Client: The target is chemosensory protein 7 from Scleroderminae: MKSIIVIFTVFAIVFAQESTPEYYTGKWNDLNTHDIVDNARLFKKYKQCIMAETNTGCPQEVIELKKVLPEALETVCAKCSPVQVEKIRDTLKYVCEKRKTDFDDILKHIDPEGTHRPKFEEKFGNLGC

The starting minibinder is: SISEEEILDVLDKAMDNGDFLYAMKYAKKQLKDNNADSSEIKKIIKLLIHFFGIDNEEKIKKYFSDL

Folding the sequences together gives this model.
């Protein structure tokens, strides 16, 4: 009986470790993205950094976003947590609502063939713009 | 009241030049010179955090804590 309990305990630990989802880490989940979008100068800085090849003068959260963005786009956010997905959707909807021209510029830069957005919307819901 | 636009001009230039300390000094002087209330102080702290990154939040809050 004692040996069987130890075997089940070890087995459960192994399964828990293998089942643990691996999500993107970063402090960008803590950003108030509406504050950023509402401030034209701040938003302009964030947009410039997202579209730039270098990270000089960029907020750290944008630098971290740029590191994961290619994989997230290609995999349709496979490693995004539900909280991260909702933050992304909320932010994209707000940028589209408040700054449509800038939204289009950013999308053309990160999704130039227009193939990532339809897949994201199919999986997570329409952005409404 | 405080000129947010003037502060934003300085913050934008300071970010491009890496002049974090200058940005904090300028913002603090503006808050003092205008007898800013707690709401205005919190607003400026939030702008600094957004410009210079969340990792600087505690450093920024500490710098403004004597207001």
């Amino acid at each position: 009986m004692k040996s069987i309990i130890v075997i089940f305990t070890v087995f459960a630990i192994v399964f828990a470790q293998e089942s643990t989802p691996e999500y993107y880490t970063g402090k960008w989940n803590d950003l108030n993205t509406h504050d950023i979008v509402d401030n034209a100068r701040l938003f302009k800085k964030y947009k410039q950094c997202i579209m730039a090849e270098t990270n000089t003068g960029c907020p750290q959260e944008v630098i971290e976003l740029k590191k994961v963005l290619p994989e997230a786009l290609e995999t349709v956010c496979a490693k995004c947590s539900p909280v991260q997905v909702e933050k992304i959707r909320d932010t994209l909807k707000y940028v589209c609502e408040k700054r449509k021209t800038d939204f289009d510029d950013i999308l053309k830069h990160i999704d130039p063939e227009g193939t990532h957005r339809p897949k994201f919307e199919e999986k997570f819901g329409n952005l409404g713009c | 009241s405080i000129s947010e636009e003037e502060i934003l001009d300085v913050l934008d230039k300071a970010m491009d030049n890496g002049d974090f300390l200058y940005a904090m000094k300028y913002a603090k002087k503006q808050l003092k010179d205008n007898n800013a209330d707690s709401s205005e102080i919190k607003k400026i702290i939030k702008l600094l955090i957004h410009f210079f990154g969340i990792d600087n939040e505690e450093k920024i809050k500490k710098y403004f804590s004597d207001l």

Consultant: All structures and binding effects here are computed estimates, untested by experiment.

Client: The first round combines L8K and D55R. Binder Leu8 rests against target Arg41, and binder Asp55 contacts target Lys27 and forms a salt bridge with it. Is this variant predicted to improve on the starting design?

Consultant: No, it is a large step backward, so the start remains the incumbent, our best design so far. No reliable binding arrangement emerges. Both substitutions put positive charge near positive target residues, so repulsion is plausible, though neither can be blamed alone.

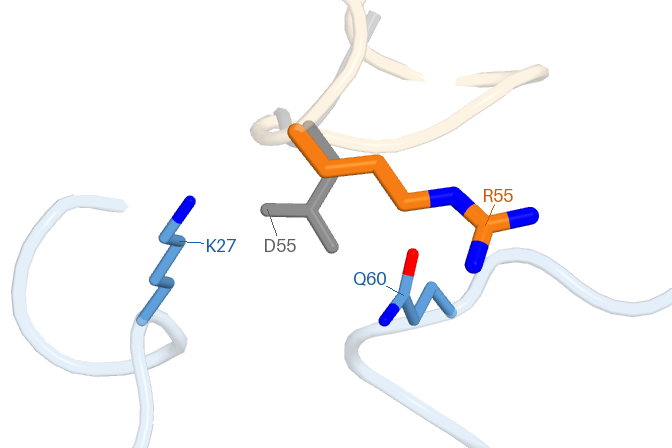
D55R is overlaid on the earlier design's pose, with the old side chain gray, the new one orange, and target Lys27 and Gln60 blue. Here and below, any dashes link polar atoms that lie close in one sampled model; the text follows the consensus of the predictions, so the two can differ.

Client: Next is D16E, where binder Asp16 makes a salt bridge with target Lys45. Does predicted binding go up, go down or stay flat?

Consultant: Flat, and the incumbent stays. Glu16 finds no lasting partner, and the bridge from binder Asp55 to target Lys27 also disappears. Apparently neither pairing is essential in this design.

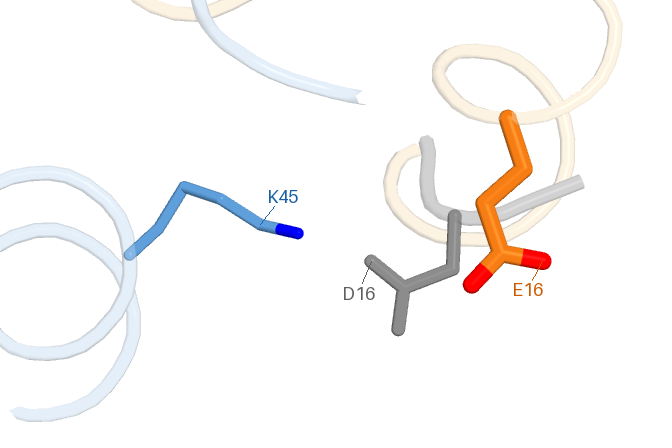
D16E is shown with target Lys45.

Client: Now take E4S, M15E and I54N together. Binder Glu4 grazes target Asn39, and binder Met15 lies against target Gly57 and Pro59. Binder Ile54 nestles among target Lys27, Asp30, Leu31 and Glu61, with a backbone hydrogen bond to the last. Is modelled binding better or worse?

Consultant: Far worse, with no dependable placement on the target. Turning two hydrophobic contacts polar probably costs packing, but the three substitutions cannot be separated.

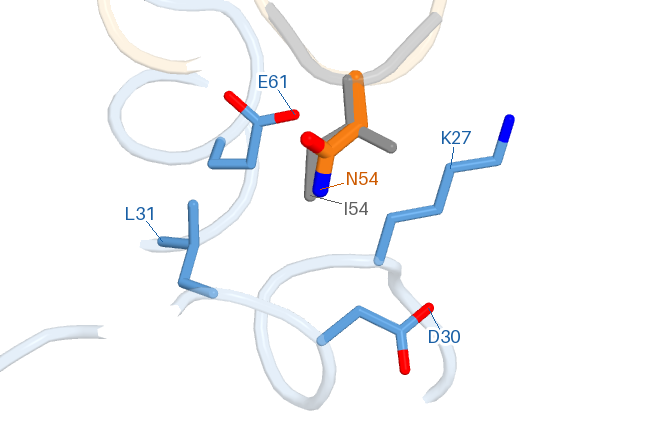
I54N is overlaid on the earlier design's pose beside target Lys27, Asp30, Leu31 and Glu61.

Client: Leu47, in the binder's third helix, only brushes target Asn39. Is the L47S variant expected to hold on more tightly?

Consultant: Seemingly not; its grip loosens greatly, and its position becomes uncertain. That faint contact doesn't explain the loss. Leucine may support the binder's own helix packing in a way that small, polar serine cannot.

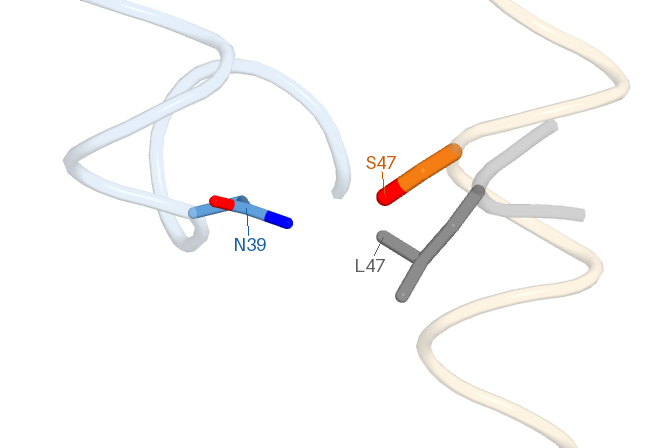
L47S is shown with target Asn39.

Client: This round brings K46R, L47V and I54K. Binder Lys46 bridges to target Asp35, binder Leu47 skims target Asn39, and binder Ile54 occupies the patch around target Leu31. Does the predicted fit improve?

Consultant: No, binding worsens, and the new contacts cannot be assigned with confidence. Arginine keeps the charge, but valine is less comfortable in helices and lysine replaces a hydrophobic contact with a charged one. Any of the three could contribute.

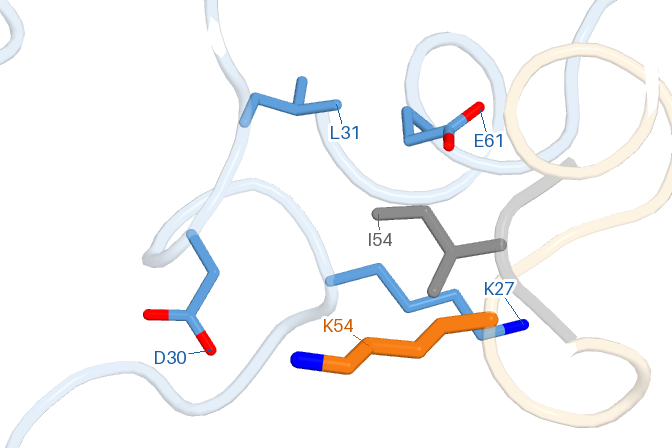
I54K is shown with target Lys27, Asp30, Leu31 and Glu61.

Client: M15Q alone changes the binder methionine lying against the target loop at Gly57 and Pro59. Is it predicted to bind more strongly or more weakly than the incumbent?

Consultant: More weakly, without a well-defined complex. Glutamine is close to methionine in size but polar, which suggests this loop prefers a nonpolar partner.

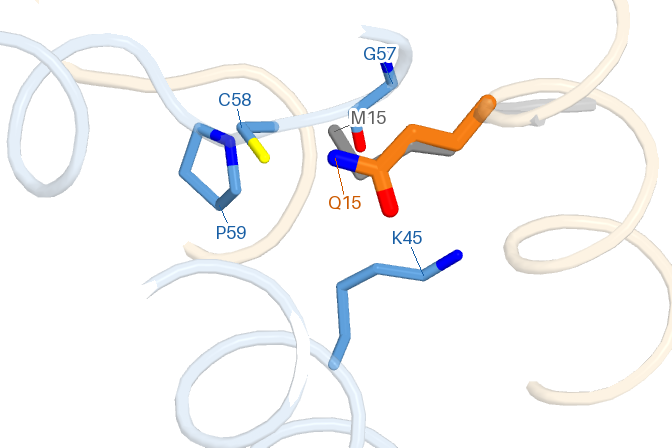
M15Q is overlaid on the earlier design's pose near target Lys45, Gly57, Cys58 and Pro59.

Client: Consider L8F with I54L. Binder Leu8 leans on target Arg41, while binder Ile54 meets target Lys27, Asp30, Leu31 and Glu61. Is the pair predicted to be an improvement?

Consultant: Yes, an improvement, and both substitutions enter the incumbent. Binder Phe8 reaches target Leu42 as well as Arg41, and binder Leu54 keeps isoleucine's contacts, although binder Phe51 loses touch with target Leu42. The aromatic ring may cover more nonpolar surface, but the credit belongs to the pair.

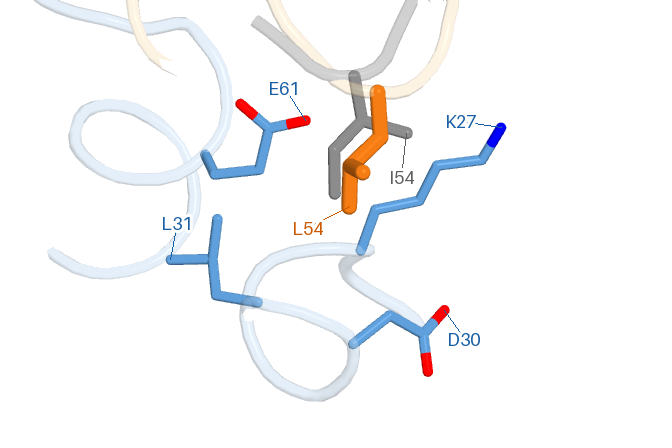
I54L is shown with target Lys27, Asp30, Leu31 and Glu61.

Client: Binder Phe51 now sits against target Lys45. With F51E, is computed binding up, down or flat?

Consultant: Sharply down, with no trustworthy arrangement. A nearby lysine makes glutamate look attractive, but the ring probably supplies packing along that lysine's hydrocarbon stem that a carboxylate cannot replace.

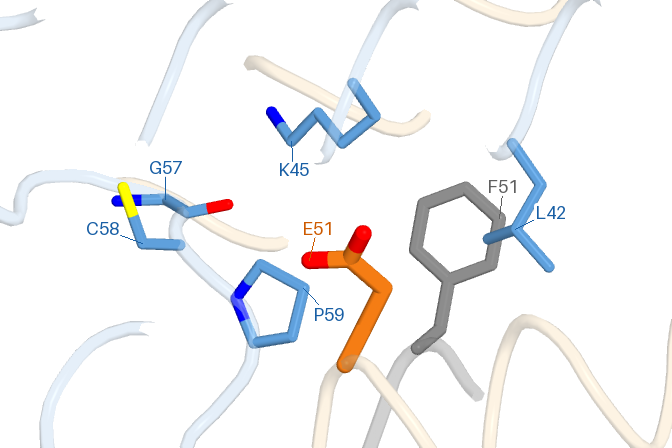
F51E is shown with target Leu42, Lys45, Gly57, Cys58 and Pro59.

Client: Asp33, in the binder's second helix, has no persistent contact with the target. Does D33E leave predicted binding better or worse?

Consultant: Neither; it looks about equal, and the substitution is not kept. Glu33 also stays off the target, which probably explains why. Binder Phe51 regains target Leu42, without evident benefit.

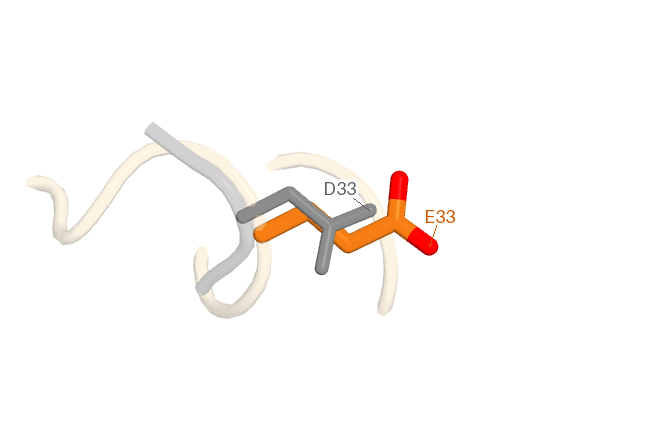
D33E is shown with no target residue close enough to draw.

Client: Binder Asp12 forms a salt bridge with target Lys45. Does the D12Y variant hold on more tightly in the predictions?

Consultant: Seemingly not; its grip is much looser, and no clear binding mode appears. Tyrosine removes the negative charge and adds bulk, either of which could disturb this site.

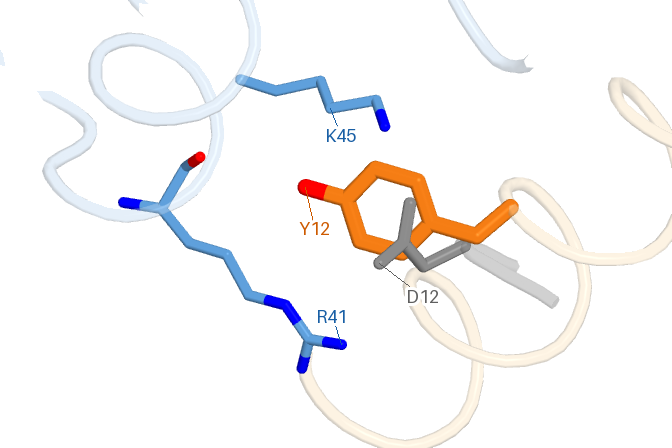
D12Y is shown with target Arg41 and Lys45.

Client: The next round joins L11I, D16E and H50A. Binder Leu11 has no regular target partner, and binder Asp16 now just grazes target Lys45, Thr56 and Gly57. Binder His50 contacts target Ile36 and Leu42, with a backbone hydrogen bond to target Tyr46. Does modelled complementarity improve?

Consultant: Yes, binding improves, and all three carry forward. Ile11 stays out of contact, binder Glu16 meets target Gly57, and binder Ala50 retains target Leu42 and the Tyr46 bond. Binder Met15 adds target Cys58, and binder Phe51 gains target Leu42 plus a hydrogen bond between its backbone and that of target Gln60. Binder Asp55 loses its packing against target Lys27. The small alanine may let the helix settle closer, but its effect is not isolated.

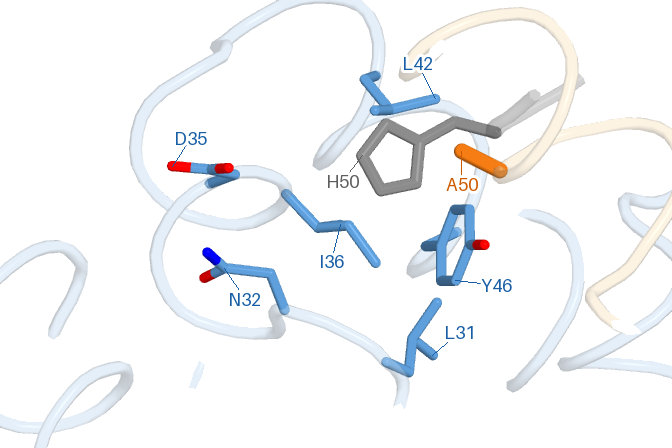
H50A is shown with target residues including Ile36, Leu42 and Tyr46.

Client: Binder Glu5, which starts out bridged to target Arg41, hardly reaches it in this incumbent. Is E5D expected to be a stronger or weaker binder?

Consultant: Stronger, and it becomes the incumbent. Asp5 makes a salt bridge and a backbone hydrogen bond with target Arg41, although binder Met15 slips off target Cys58 and Pro59. The shorter side chain seems to position the same charge better.

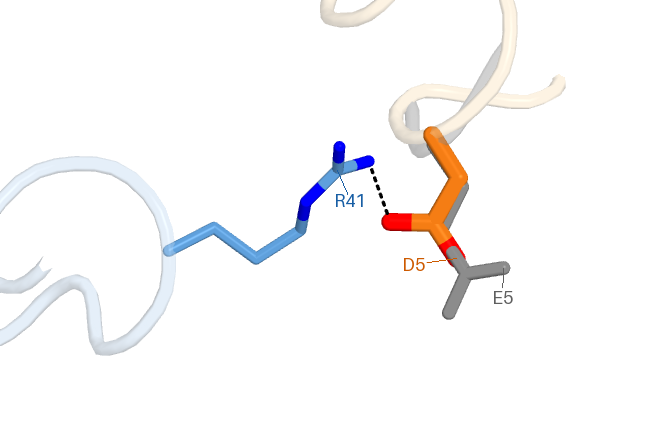
E5D is shown with target Arg41.

Client: What about D9Q, L47K and L54A? Binder Asp9 bridges to target Arg41, and binder Leu47 now contacts target Leu42. Binder Leu54 lies against target Lys27, Asp30 and Leu31, with a backbone hydrogen bond to target Glu61. Is an improvement predicted?

Consultant: No, a large step backward, leaving the complex poorly defined. Removing a charge and two leucine contacts at once probably undermines several parts of the interface, in unknown proportions.

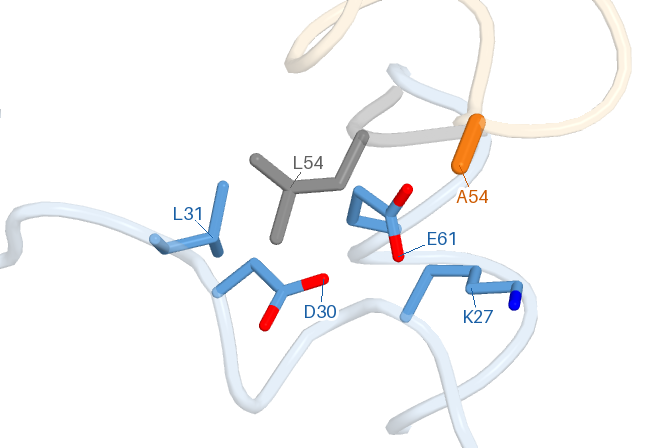
L54A is shown with target Lys27, Asp30, Leu31 and Glu61.

Client: Binder Asp12 both presses against target Lys45 and pairs with its charge. Does D12E send predicted binding up or down, or leave it flat?

Consultant: Down. Glu12 keeps those interactions and adds a bridge to target Arg41, while binder Glu16 gains target Thr56, so the contacts don't explain the decline. Perhaps the longer, more flexible side chain costs more to hold in place.

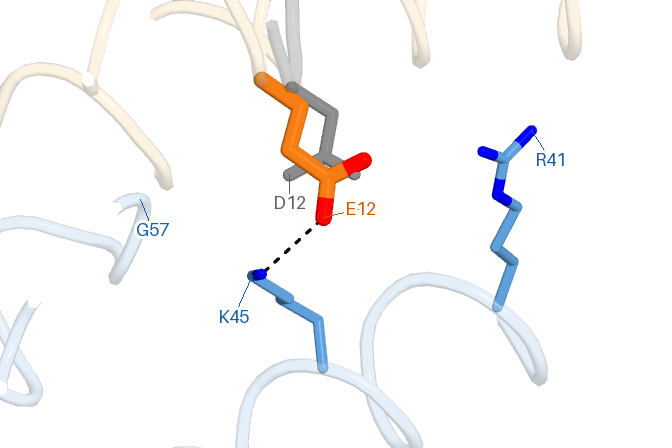
D12E is shown with target Arg41, Lys45 and Gly57.

Client: Binder Asp5 has its salt bridge and backbone hydrogen bond with target Arg41. Tell me whether D5K leaves computed binding better or worse.

Consultant: Much worse. Lys5 still touches target Arg41 but makes neither bond, and binder Asp9 loses its own bridge to that arginine. Reversing one charge appears to disrupt the neighbouring pairing too.

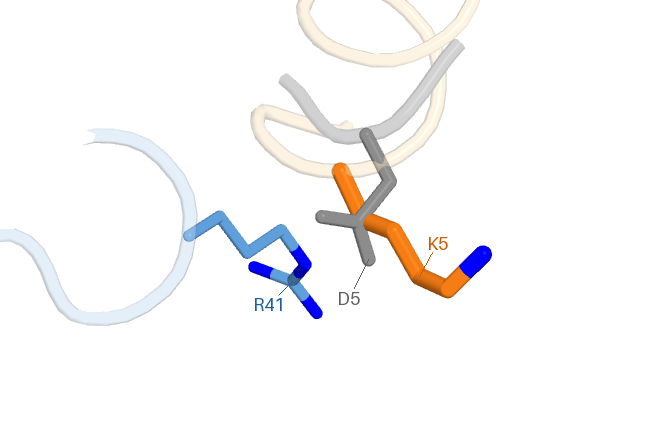
D5K is shown with target Arg41.

Client: Here are D9L, A50E and D55E together. Binder Asp9 and Asp55 bridge to target Arg41 and Lys27, respectively. Binder Ala50 touches target Leu42 and has a backbone hydrogen bond to target Tyr46. Is a tighter hold predicted?

Consultant: Seemingly not; the grip weakens greatly, and the binder has no convincing placement. Leucine cannot form a salt bridge, and Glu50 may force charge against nonpolar surface. Both are plausible causes, though even the conservative D55E cannot be cleared.

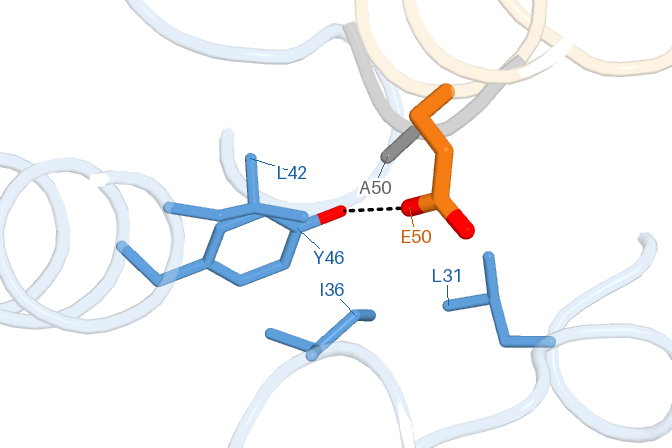
A50E is shown with target Leu31, Ile36, Leu42 and Tyr46.

Client: Phe20, in the binder's second helix, makes no sustained target contact. Does F20M improve the modelled fit at the interface?

Consultant: Yes, predicted binding improves, and the substitution joins the incumbent. Met20 has no steady partner on the target either, but binder Met15 recovers target Cys58. The effect may be indirect, through a shift in the binder's internal packing.

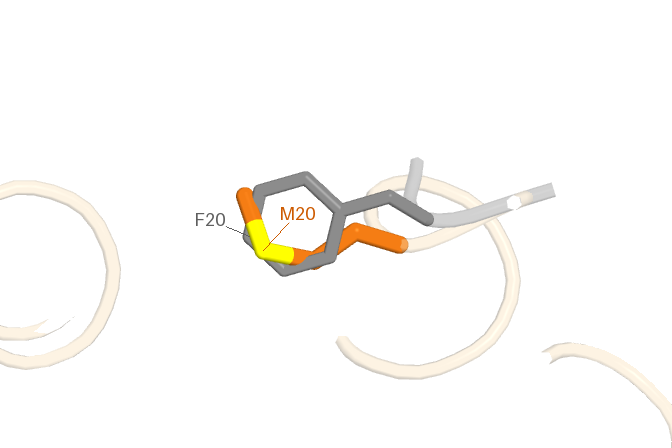
F20M is shown with no target residue near enough to draw.

Client: This round pairs D33E with L48V. Neither binder Asp33 nor Leu48 consistently touches the target. Is the variant predicted to be stronger or weaker?

Consultant: Neither, about on par, so the incumbent stands. The new residues also lack lasting target contacts, and these conservative changes seem to be tolerated.

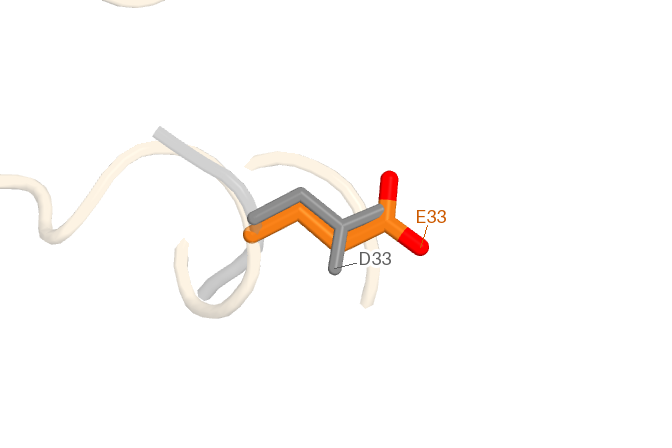
D33E is shown without any target residue in drawing range.

Client: Which design comes out best overall?

Consultant: The one carrying E5D, L8F, L11I, D16E, F20M, H50A and I54L. It is predicted to bind far better than the start, with a confidently modelled interface.

Its sequence is: SISEDEIFDVIDKAMENGDMLYAMKYAKKQLKDNNADSSEIKKIIKLLIAFFGLDNEEKIKKYFSDL

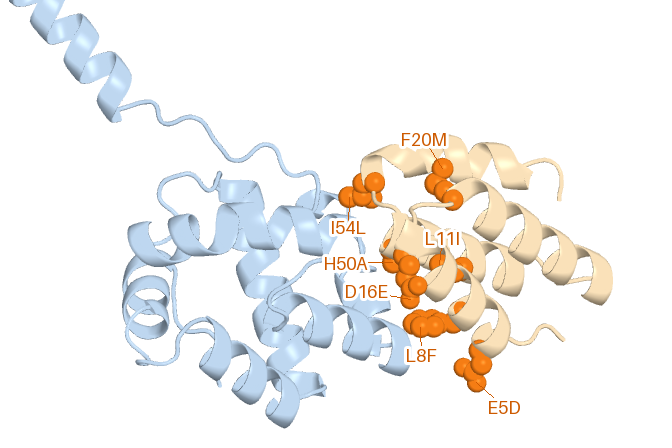
The whole final complex shows the target in pale blue and the binder in pale orange, with side chains that differ from the start as orange spheres.

Client: So what does this target want from a binder?

Consultant: The predictions favor an acidic first helix, with binder Asp5 and Asp9 facing target Arg41, and binder Asp12 facing target Lys45. Length matters too, as aspartate outperforms glutamate at positions 5 and 12. Binder Lys46 and Asp55 add bridges to target Asp35 and Lys27, though neither is varied alone.

They also favor nonpolar packing: binder Phe8, Leu47, Ala50 and Phe51 around target Leu42, binder Met15 on the target's Gly57 to Pro59 loop, and binder Leu54 beside target Leu31. Backbone hydrogen bonds to target Tyr46, Gln60 and Glu61 accompany this packing. Support for the binder's Phe8, Ala50 and Leu54 comes only from combined substitutions, whereas its Met20 helps alone, apparently indirectly.

The predictions argue against positive charge facing target Arg41, a larger residue at binder position 12, and polar or charged replacements at binder positions 15, 47 and 51, and probably 54.